User: The target is a bacterial DUF1330 domain-containing protein.

Target sequence: MSAYLIVEFTVKDPETYRERYAPIAGQTAKQHAGEVIAGNREFLHGDGSLTSGALVRFTDRETALRWYNSPEFQQLIDVRGVAMDARFSLLDGLPMRADDVRQPV

Starting nanobody, numbered sequentially along the chain: EVQLVESGGGLVQPGGSLRLSCAASGYTFSRVEMGWYRQAPGKGREFVAAIGSYGDTHYADSVKGRFTISRDNSKNTVYLQMNSLRAEDTAVYYCAAIRGLFTADFYWGQGTQVTVSS

Folding the sequences together gives this model.
């Protein structure tokens, strides 16, 4: 079943984000079949201070965690902390009906 | 393309107030995060405040309670209300538009000078 990463974030250092984090982090996610499938998050209710959100789909939870814990992504931790404030969480996909899943790749 | 123009900077005494504006052009303003950043002489650019496309805000600890970011999507404008200004707030203030988690798209304005001096 697909797994979904929720990333909430605020960019603190746009030049570090642009030059040293975002494209590189994106490439590591793509190498593990991660795909950004939603963004432009509206915060509707609760206790929150971050300004943006995105949803990344992976093939399964194991693949998402393999990416998250990979040397190439983990090497970005210090740069990520300079570039942005962020919260990452991982959700399991729920079973879907066959008719709901027959979209082309 | 996005173009950003800051205004509202000036010379002010400690404890004073200023309101900065950032006028944006480029037809996706309502879909981008906007931020204010500042650069003091001899230092790197540092984060001040950000506001999401739907109005969520985030502040640097050094400005919480003193600065307020807001946006008016009908005017394509983001604002920074700066109260209780201190000498350490002296900097060139830049606005920026930023998009996407893994994209590197962002745009800077040209900056407006804020000087807090007695």
């Amino acid at each position: 079943m697909s797994a979904y990463l929720i990333v909430e974030f605020t960019v603190k250092d746009p030049e570090t984000y642009r030059e040293r984090y975002a494209p590189i982090a994106g490439q590591t996610a793509k190498q593990h079949a991660g795909e950004v499938i939603a963004g432009n998050r509206e915060f509707l209710h609760g206790d929150g201070s971050l300004t943006s959100g995105a949803l990344v789909r992976f093939t399964d939870r194991e693949t998402a965690l393999r990416w998250y814990n990979s040397p190439e992504f983990q090497q970005l931790i210090d740069v990520r902390g300079v570039a942005m404030d962020a919260r990452f969480s991982l959700l399991d996909g729920l079973p879907m009906r066959a008719d709901d899943v027959r979209q082309p790749v | 393309e996005v173009q950003l123009v800051e205004s509202g900077g000036g010379l002010v005494q400690p404890g004073g107030s200023l309101r900065l504006s950032c006028a944006a052009s480029g037809y996706t303003f309502s879909r981008v995060e906007m931020g204010w950043y500042r650069q003091a002489p001899g230092k790197g650019r540092e984060f001040v405040a950000a506001i999401g496309s739907y109005g969520d805000t985030h502040y640097a600890d050094s400005v919480k309670g003193r600065f307020t970011i807001s946006r008016d999507n009908s005017k394509n404008t983001v604002y920074l209300q700066m109260n209780s200004l201190r000498a350490e707030d002296t900097a060139v203030y830049y606005c920026a538009a930023i998009r996407g988690l893994f994209t590197a798209d962002f745009y800077w304005g040209q900056g407006t000078q804020v000087t807090v001096s007695s």

Model: Every structure and outcome here is a prediction, with no binding measurements behind it.

User: Following Ala50→Val and Thr57→Tyr in the nanobody's CDR2, how does binding compare with the starting design?

Model: It is predicted to be worse. Val50 fits more closely against target Thr10 and Thr51, while Tyr57 only grazes Thr51. Nearby, binder His58 loses its contact with target Thr10 and its hydrogen bond to Asp85, so the added bulk may disturb a useful neighbour. The starting design remains the incumbent.

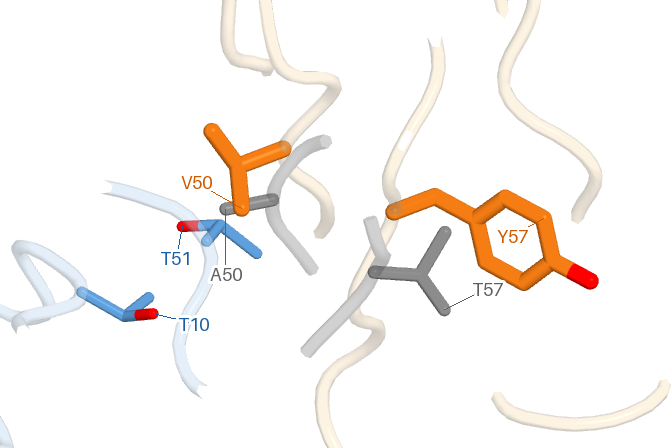
Ala50→Val and Thr57→Tyr beside target Thr10 and Thr51, with old side chains gray, new ones orange and target residues blue. The close-ups each come from a single predicted structure, whose polar contacts are dashed; a bond that most other predictions lack is treated as absent in the text.

User: Tighter or looser after Asp56→Val in CDR2 and Leu101→Val in CDR3?

Model: Neither, really, in the prediction. Val56 gives up aspartate's salt bridge to target Arg41 and hydrogen bond to the Phe43 backbone, but rests against Phe43, Ser49 and Thr51. The shorter Val101 keeps target Phe9 and Ala54 without reaching Val7. Those losses seem affordable, though the edits could offset each other. Neither is kept.

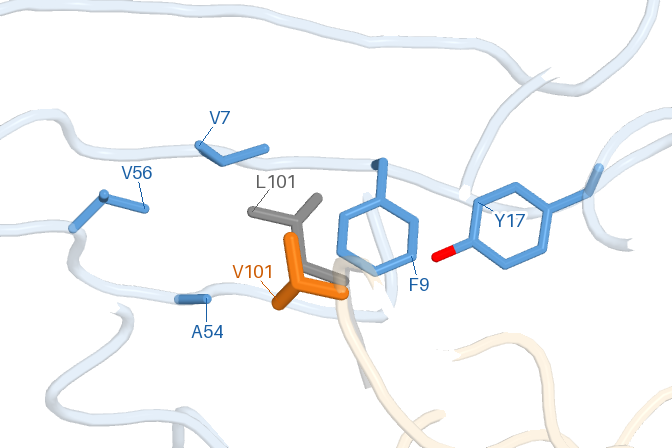
Leu101→Val with target Val7, Phe9, Tyr17, Ala54 and Val56.

User: Will the target be bound less tightly after Gly52→Gln and Ser53→Lys in CDR2?

Model: Yes, less tightly, by prediction, and the mutant has no dependable docked position. In the incumbent, Gly52 lies just against target Thr51 and Ser53 hydrogen-bonds to target Asn40. Long side chains may not fit there, but the two effects cannot be separated.

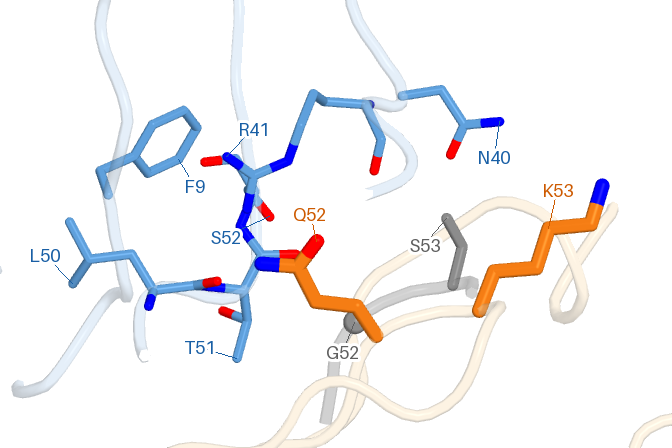
Gly52→Gln and Ser53→Lys laid onto the incumbent's pose, near target Asn40, Arg41, Thr51 and Ser52.

User: Predict the consequence of Tyr54→Ile, also in CDR2, for target engagement.

Model: Probably much weaker engagement, with no reliable pose. Tyr54 lies along the target loop formed by Asn40, Arg41 and Glu42. A shorter, branched isoleucine presumably cannot replace the broad surface of that ring.

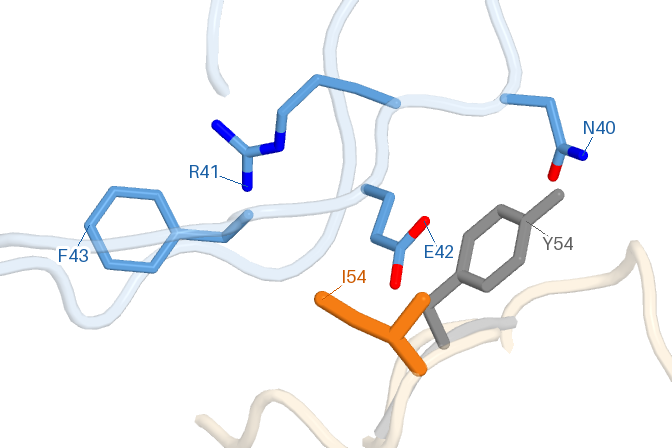
Tyr54→Ile laid onto the incumbent's pose, beside target Asn40, Arg41, Glu42 and Phe43.

User: Rate Leu101→Tyr in CDR3: helps, hurts, or neutral?

Model: Neutral, as modelled. Like leucine, tyrosine meets the hydrophobic strand residues Val7, Phe9 and Ala54 of the target, and its backbone still bonds to Tyr17. Binder Gly100 loses its own bond to Tyr17, and binder Ala104 shifts from target Arg18 and Pro23 to Tyr17. The ring apparently fits without net benefit, so leucine stays.

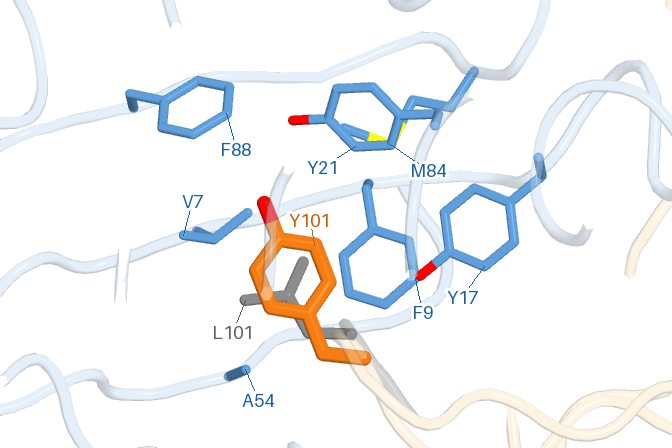
Leu101→Tyr among target Val7, Phe9, Tyr17, Tyr21 and Ala54.

User: After His58→Arg in CDR2 and Ile98→His in CDR3, how does the nanobody compare with the incumbent?

Model: It is predicted to bind better, and becomes the incumbent. Arg58 keeps the contact with target Thr10 and the hydrogen bond to the Ser49 backbone, reaches Leu50, and forms a salt bridge with Asp85 where histidine made a hydrogen bond. His98 touches target Val11, as isoleucine did. The charge pairing is a plausible cause, but neither edit is tested alone.

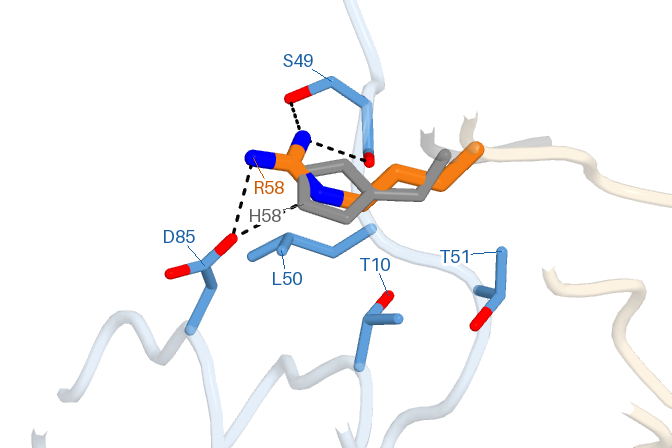
His58→Arg with target Thr10, Ser49, Leu50 and Asp85.

User: Does Glu33→His in CDR1 with His98→Phe in CDR3 tighten or loosen binding?

Model: Neither, according to the prediction. His33 keeps glutamate's hydrogen bond to target Ser52 and leans against that residue, but drops the bond to Thr51. Phe98 adds target Phe9 to its contact with Val11. The pair trades polar contact for hydrophobic contact and is not adopted.

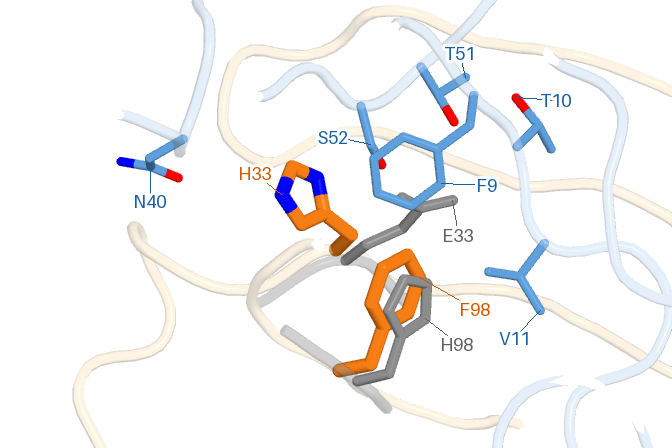
Glu33→His and His98→Phe near target Phe9, Val11, Thr51 and Ser52.

User: Is the target held less tightly after Gly100→Ala and Phe102→His in CDR3?

Model: Yes, far less tightly in the prediction, which finds no convincing pose. In the incumbent, both backbones hydrogen-bond to target Tyr17, and Phe102 sits among Ala25, Gly26 and Ala29 of a target helix and Val36 of a strand. Polar histidine may suit that nonpolar site poorly, or the new methyl at 100 may strain the loop.

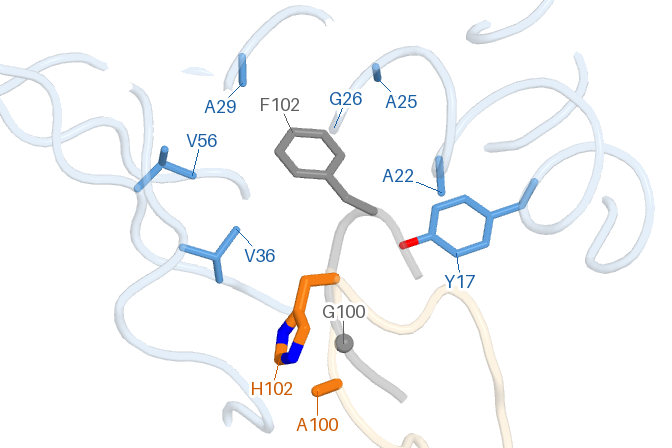
Gly100→Ala and Phe102→His with target Tyr17, Ala25, Gly26, Ala29 and Val36.

User: What should Asp56→Asn in CDR2 do to engagement?

Model: Probably weaken it. Asn56 loses the salt bridge to target Arg41 and hydrogen-bonds to the backbones of Gly48 and Leu50 instead of Phe43. Binder Ser53 and Tyr54 both let go of target Asn40. Since the Val56 mutant tolerates losing the salt bridge, this rearrangement of the loop is the likelier cost.

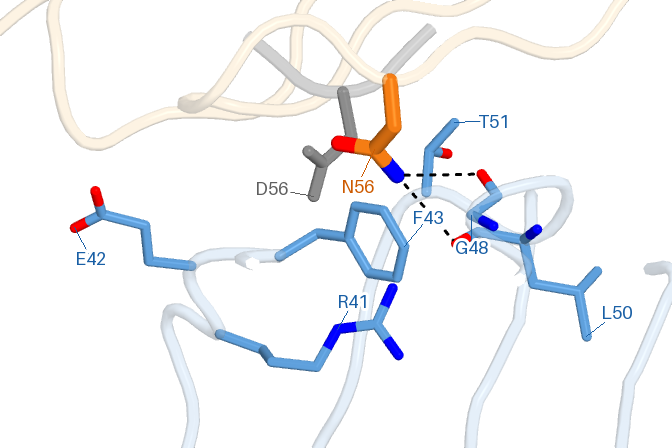
Asp56→Asn among target Arg41, Phe43, Gly48, Leu50 and Thr51.

User: Gly52→Leu in CDR2 with Phe102→Ile in CDR3: helps, hurts, or neutral?

Model: It hurts badly in the prediction, and the nanobody shifts on the target. Leu52 presses on target Phe43 and Thr51, while binder Ser53 and Tyr54 lose target Asn40. Ile102 retains only target Val36, giving up the helix contacts and the backbone bond to Tyr17. Crowding at 52 and an underfilled site at 102 could both contribute.

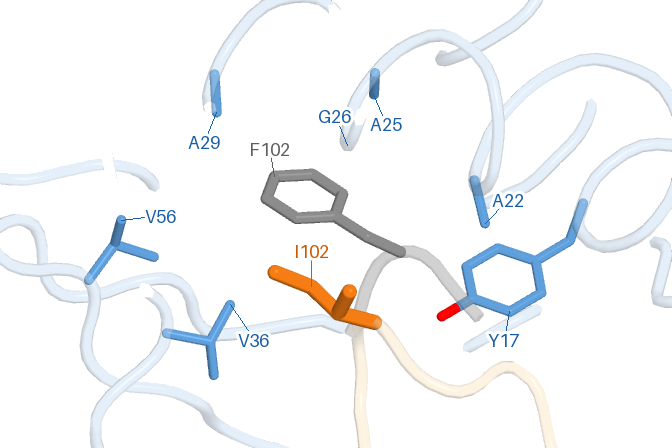
Phe102→Ile with target Tyr17, Ala25, Gly26, Ala29 and Val36.

User: Following Phe102→Trp in CDR3, how does binding compare with the incumbent?

Model: It is predicted to be comparable. The larger ring keeps phenylalanine's contacts and extends to target Ala22, Val56 and Trp67. However, binder Gly100 loses its bond to target Tyr17, and binder Phe106 leaves target Arg18. The site evidently has room, but changes around it may cancel the gain. The incumbent stands.

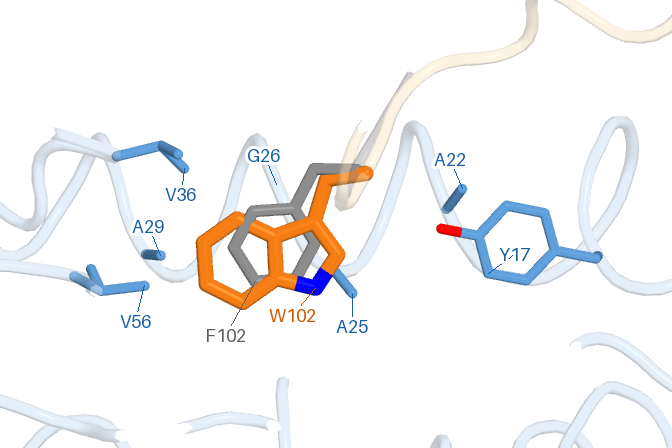
Phe102→Trp with target Ala22, Ala25, Gly26, Ala29, Val36 and Val56.

User: Tighter or looser with Ser53→Tyr in CDR2 and Phe106→Asp in CDR3?

Model: Looser, as computed. Tyr53 forfeits serine's hydrogen bond to target Asn40 and finds no lasting partner. Asp106 makes a salt bridge with target Arg18 but abandons Val11, Pro14 and Tyr17, which phenylalanine covered. The new charge pair apparently cannot repay the combined losses.

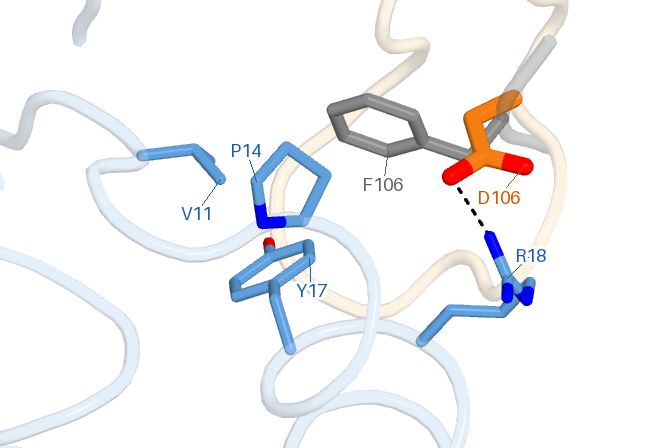
Phe106→Asp with target Val11, Pro14, Tyr17 and Arg18.

User: Will the target be bound less tightly after Phe102→Trp and Phe106→Ile in CDR3?

Model: No, more tightly by prediction, making this mutant the incumbent. Trp102 again reaches target Ala22, Val56 and Trp67. Ile106 touches Pro14 and Arg18 on the target helix but no longer Val11 or Tyr17. Binder Ala104 regains target Arg18, and framework Trp108 hydrogen-bonds to target Glu15. Trp102 alone is neutral, so Ile106 appears to make the difference, perhaps by letting the loop settle around the tryptophan. Whether it would help alone is unknown.

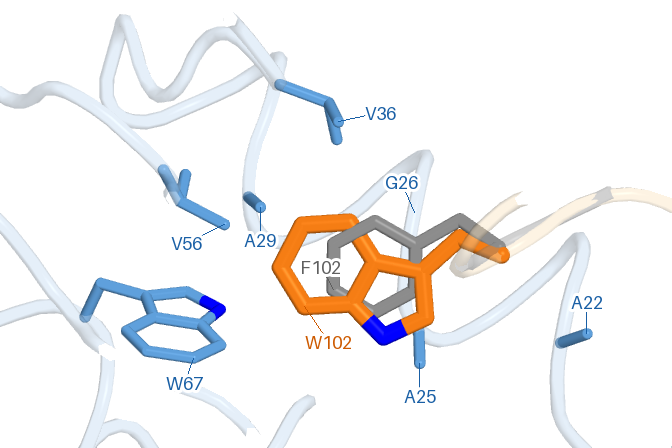
Phe102→Trp with target Ala22, Ala25, Val36, Val56 and Trp67.

User: Predict how Leu101→Thr and Ile106→Leu in CDR3 affect engagement.

Model: Engagement is probably far weaker, and no trustworthy pose emerges. Threonine brings a hydroxyl to the hydrophobic patch of target Val7, Phe9 and Ala54. The similarly sized valine is tolerated in an earlier pair, which points to polarity. Still, leucine's different branching against target Pro14 and Arg18 could also matter.

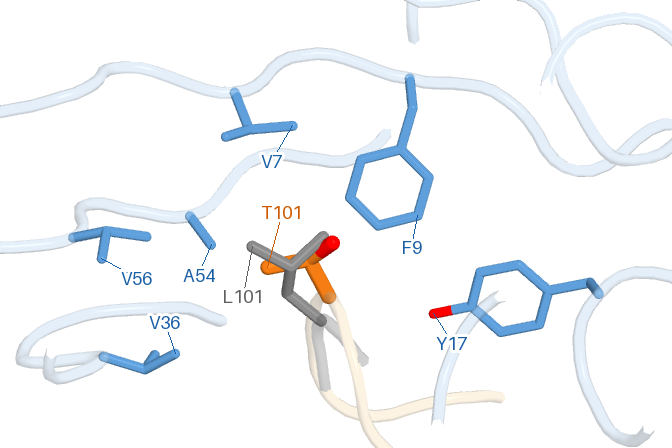
Leu101→Thr with target Val7, Phe9, Tyr17, Val36 and Ala54.

User: Does Gly100→Asp in CDR3 help, hurt, or make no difference?

Model: It is predicted to hurt. Glycine only brushes target Phe9 and Tyr17 in this incumbent, and aspartate merely brushes Tyr17. The contacts do not explain the loss; the loop may need glycine's backbone freedom.

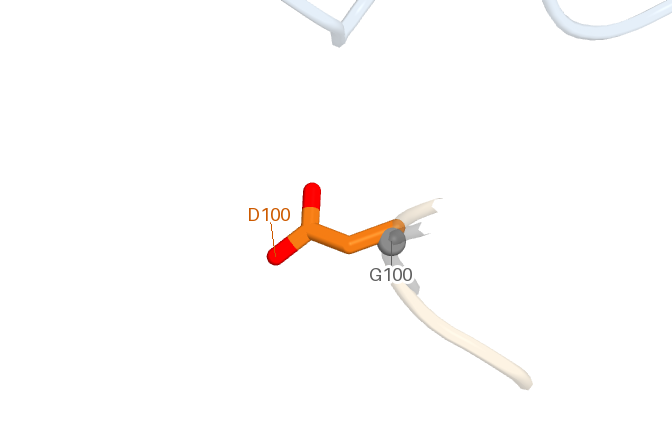
Gly100→Asp, with no target residue close enough to be drawn.

User: With Gly52→Glu in CDR2, how does the nanobody compare with the incumbent?

Model: It is predicted to bind far worse, with no credible docking. This time the edit at 52 stands alone. Together with the glutamine and leucine mutants, it suggests that the space beside target Thr51 is too narrow for a sizeable side chain.

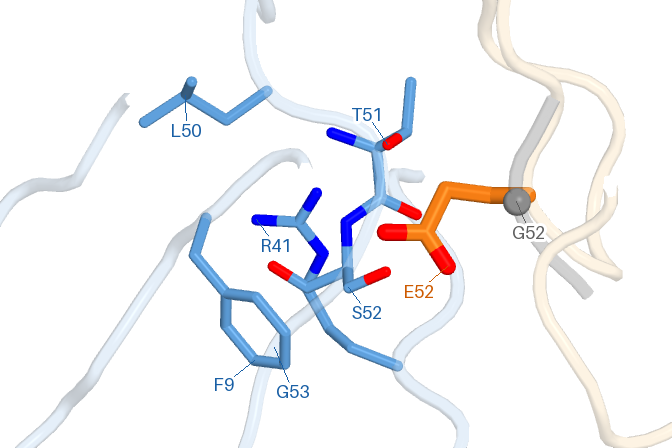
Gly52→Glu laid onto the incumbent's pose, near target Phe9, Arg41, Thr51 and Ser52.

User: Tighter or looser after Asp56→Lys in CDR2?

Model: Tighter in the prediction, so Lys56 joins the incumbent. The salt bridge to target Arg41 disappears, but lysine lies along Phe43, Ser49 and Thr51 and hydrogen-bonds to the Gly48 backbone. Asn56 also bonds to Gly48 yet fares worse, so that bond is not enough. Lysine's advantage may be that its long chain covers the surface and reaches the backbone while binder Ser53 and Tyr54 stay in place.

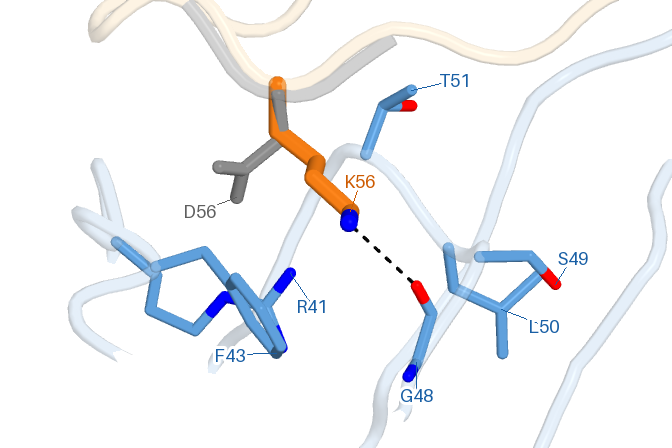
Asp56→Lys among target Arg41, Phe43, Gly48, Ser49 and Thr51.

User: Will the target be held less tightly after Tyr54→Ala in CDR2?

Model: Yes, much less tightly, as modelled. Alanine touches only target Glu42, leaving Asn40 and Arg41 uncovered. Given the isoleucine result, this loop of the target seems to need the broad aromatic ring.

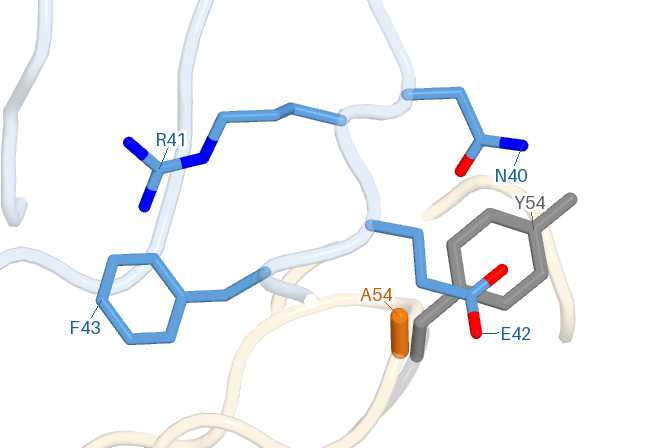
Tyr54→Ala beside target Asn40, Arg41, Glu42 and Phe43.

User: What do Thr57→Tyr in CDR2 and Leu101→Met in CDR3 mean for engagement?

Model: Probably much weaker engagement. Met101 keeps leucine's contacts with target Val7, Phe9 and Ala54, and Tyr57, like threonine, only skims Ser49 and Thr51. Binder Arg58 loses its bond to the target's Ser49 backbone. Both mutants containing Tyr57 disturb position 58, which casts suspicion on it, but it is never isolated and the contacts hardly explain so large a drop.

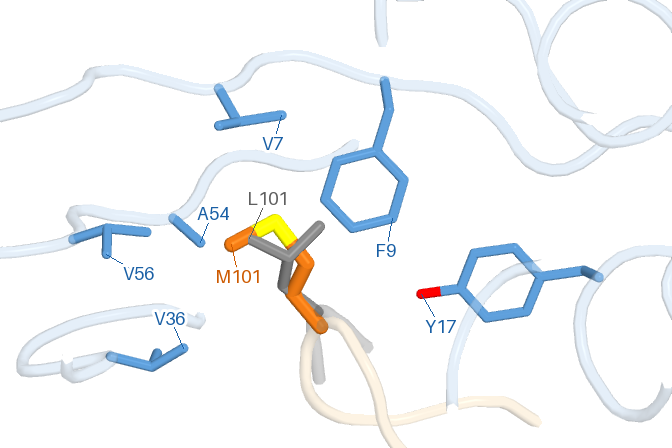
Leu101→Met with target Val7, Phe9, Tyr17, Val36 and Ala54.

User: Which design comes out best?

Model: The one carrying Asp56→Lys, His58→Arg, Ile98→His, Phe102→Trp and Phe106→Ile. It is predicted to bind far better than the start, with moderate confidence in the modelled interface.

Final sequence: EVQLVESGGGLVQPGGSLRLSCAASGYTFSRVEMGWYRQAPGKGREFVAAIGSYGKTRYADSVKGRFTISRDNSKNTVYLQMNSLRAEDTAVYYCAAHRGLWTADIYWGQGTQVTVSS

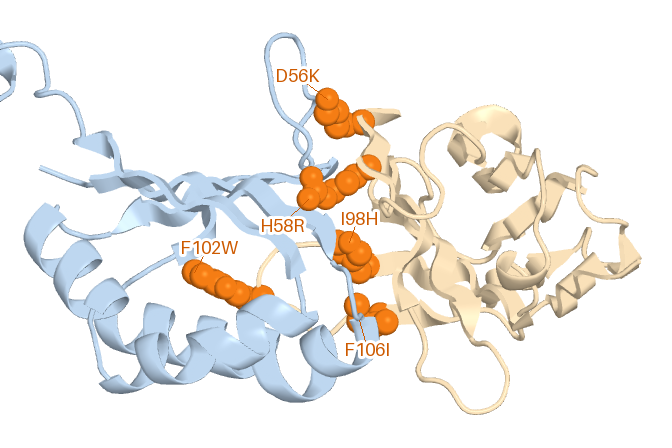
The final complex, with the target pale blue, the nanobody pale orange and side chains that differ from the start shown as orange spheres.

User: What does this target want from a binder?

Model: In CDR3, the predictions favor hydrophobic side chains. Leucine at 101 suits target Val7, Phe9 and Ala54, with tyrosine and apparently valine tolerated. Position 102 wants a large aromatic between the target's helix and strands, best as tryptophan paired with Ile106 against target Pro14 and Arg18. Position 98, beside target Val11, seems permissive.

In CDR2, they favor Tyr54 along target Asn40 to Glu42, a small hydrogen-bonding Ser53 at Asn40, Lys56 across Phe43 and the Gly48 loop, and Arg58 paired with Asp85. Binder Glu33 at target Ser52, and framework Tyr37, Phe47 and Trp108 along target Thr10 to Pro14, complete the interface.

They argue against replacing Gly52 or Gly100, shrinking Tyr54, or putting asparagine at 56. On the less certain evidence of paired edits, they also disfavor bulk at 53 or 57, polar residues at 101 or 106, and smaller rings or aliphatic side chains at 102.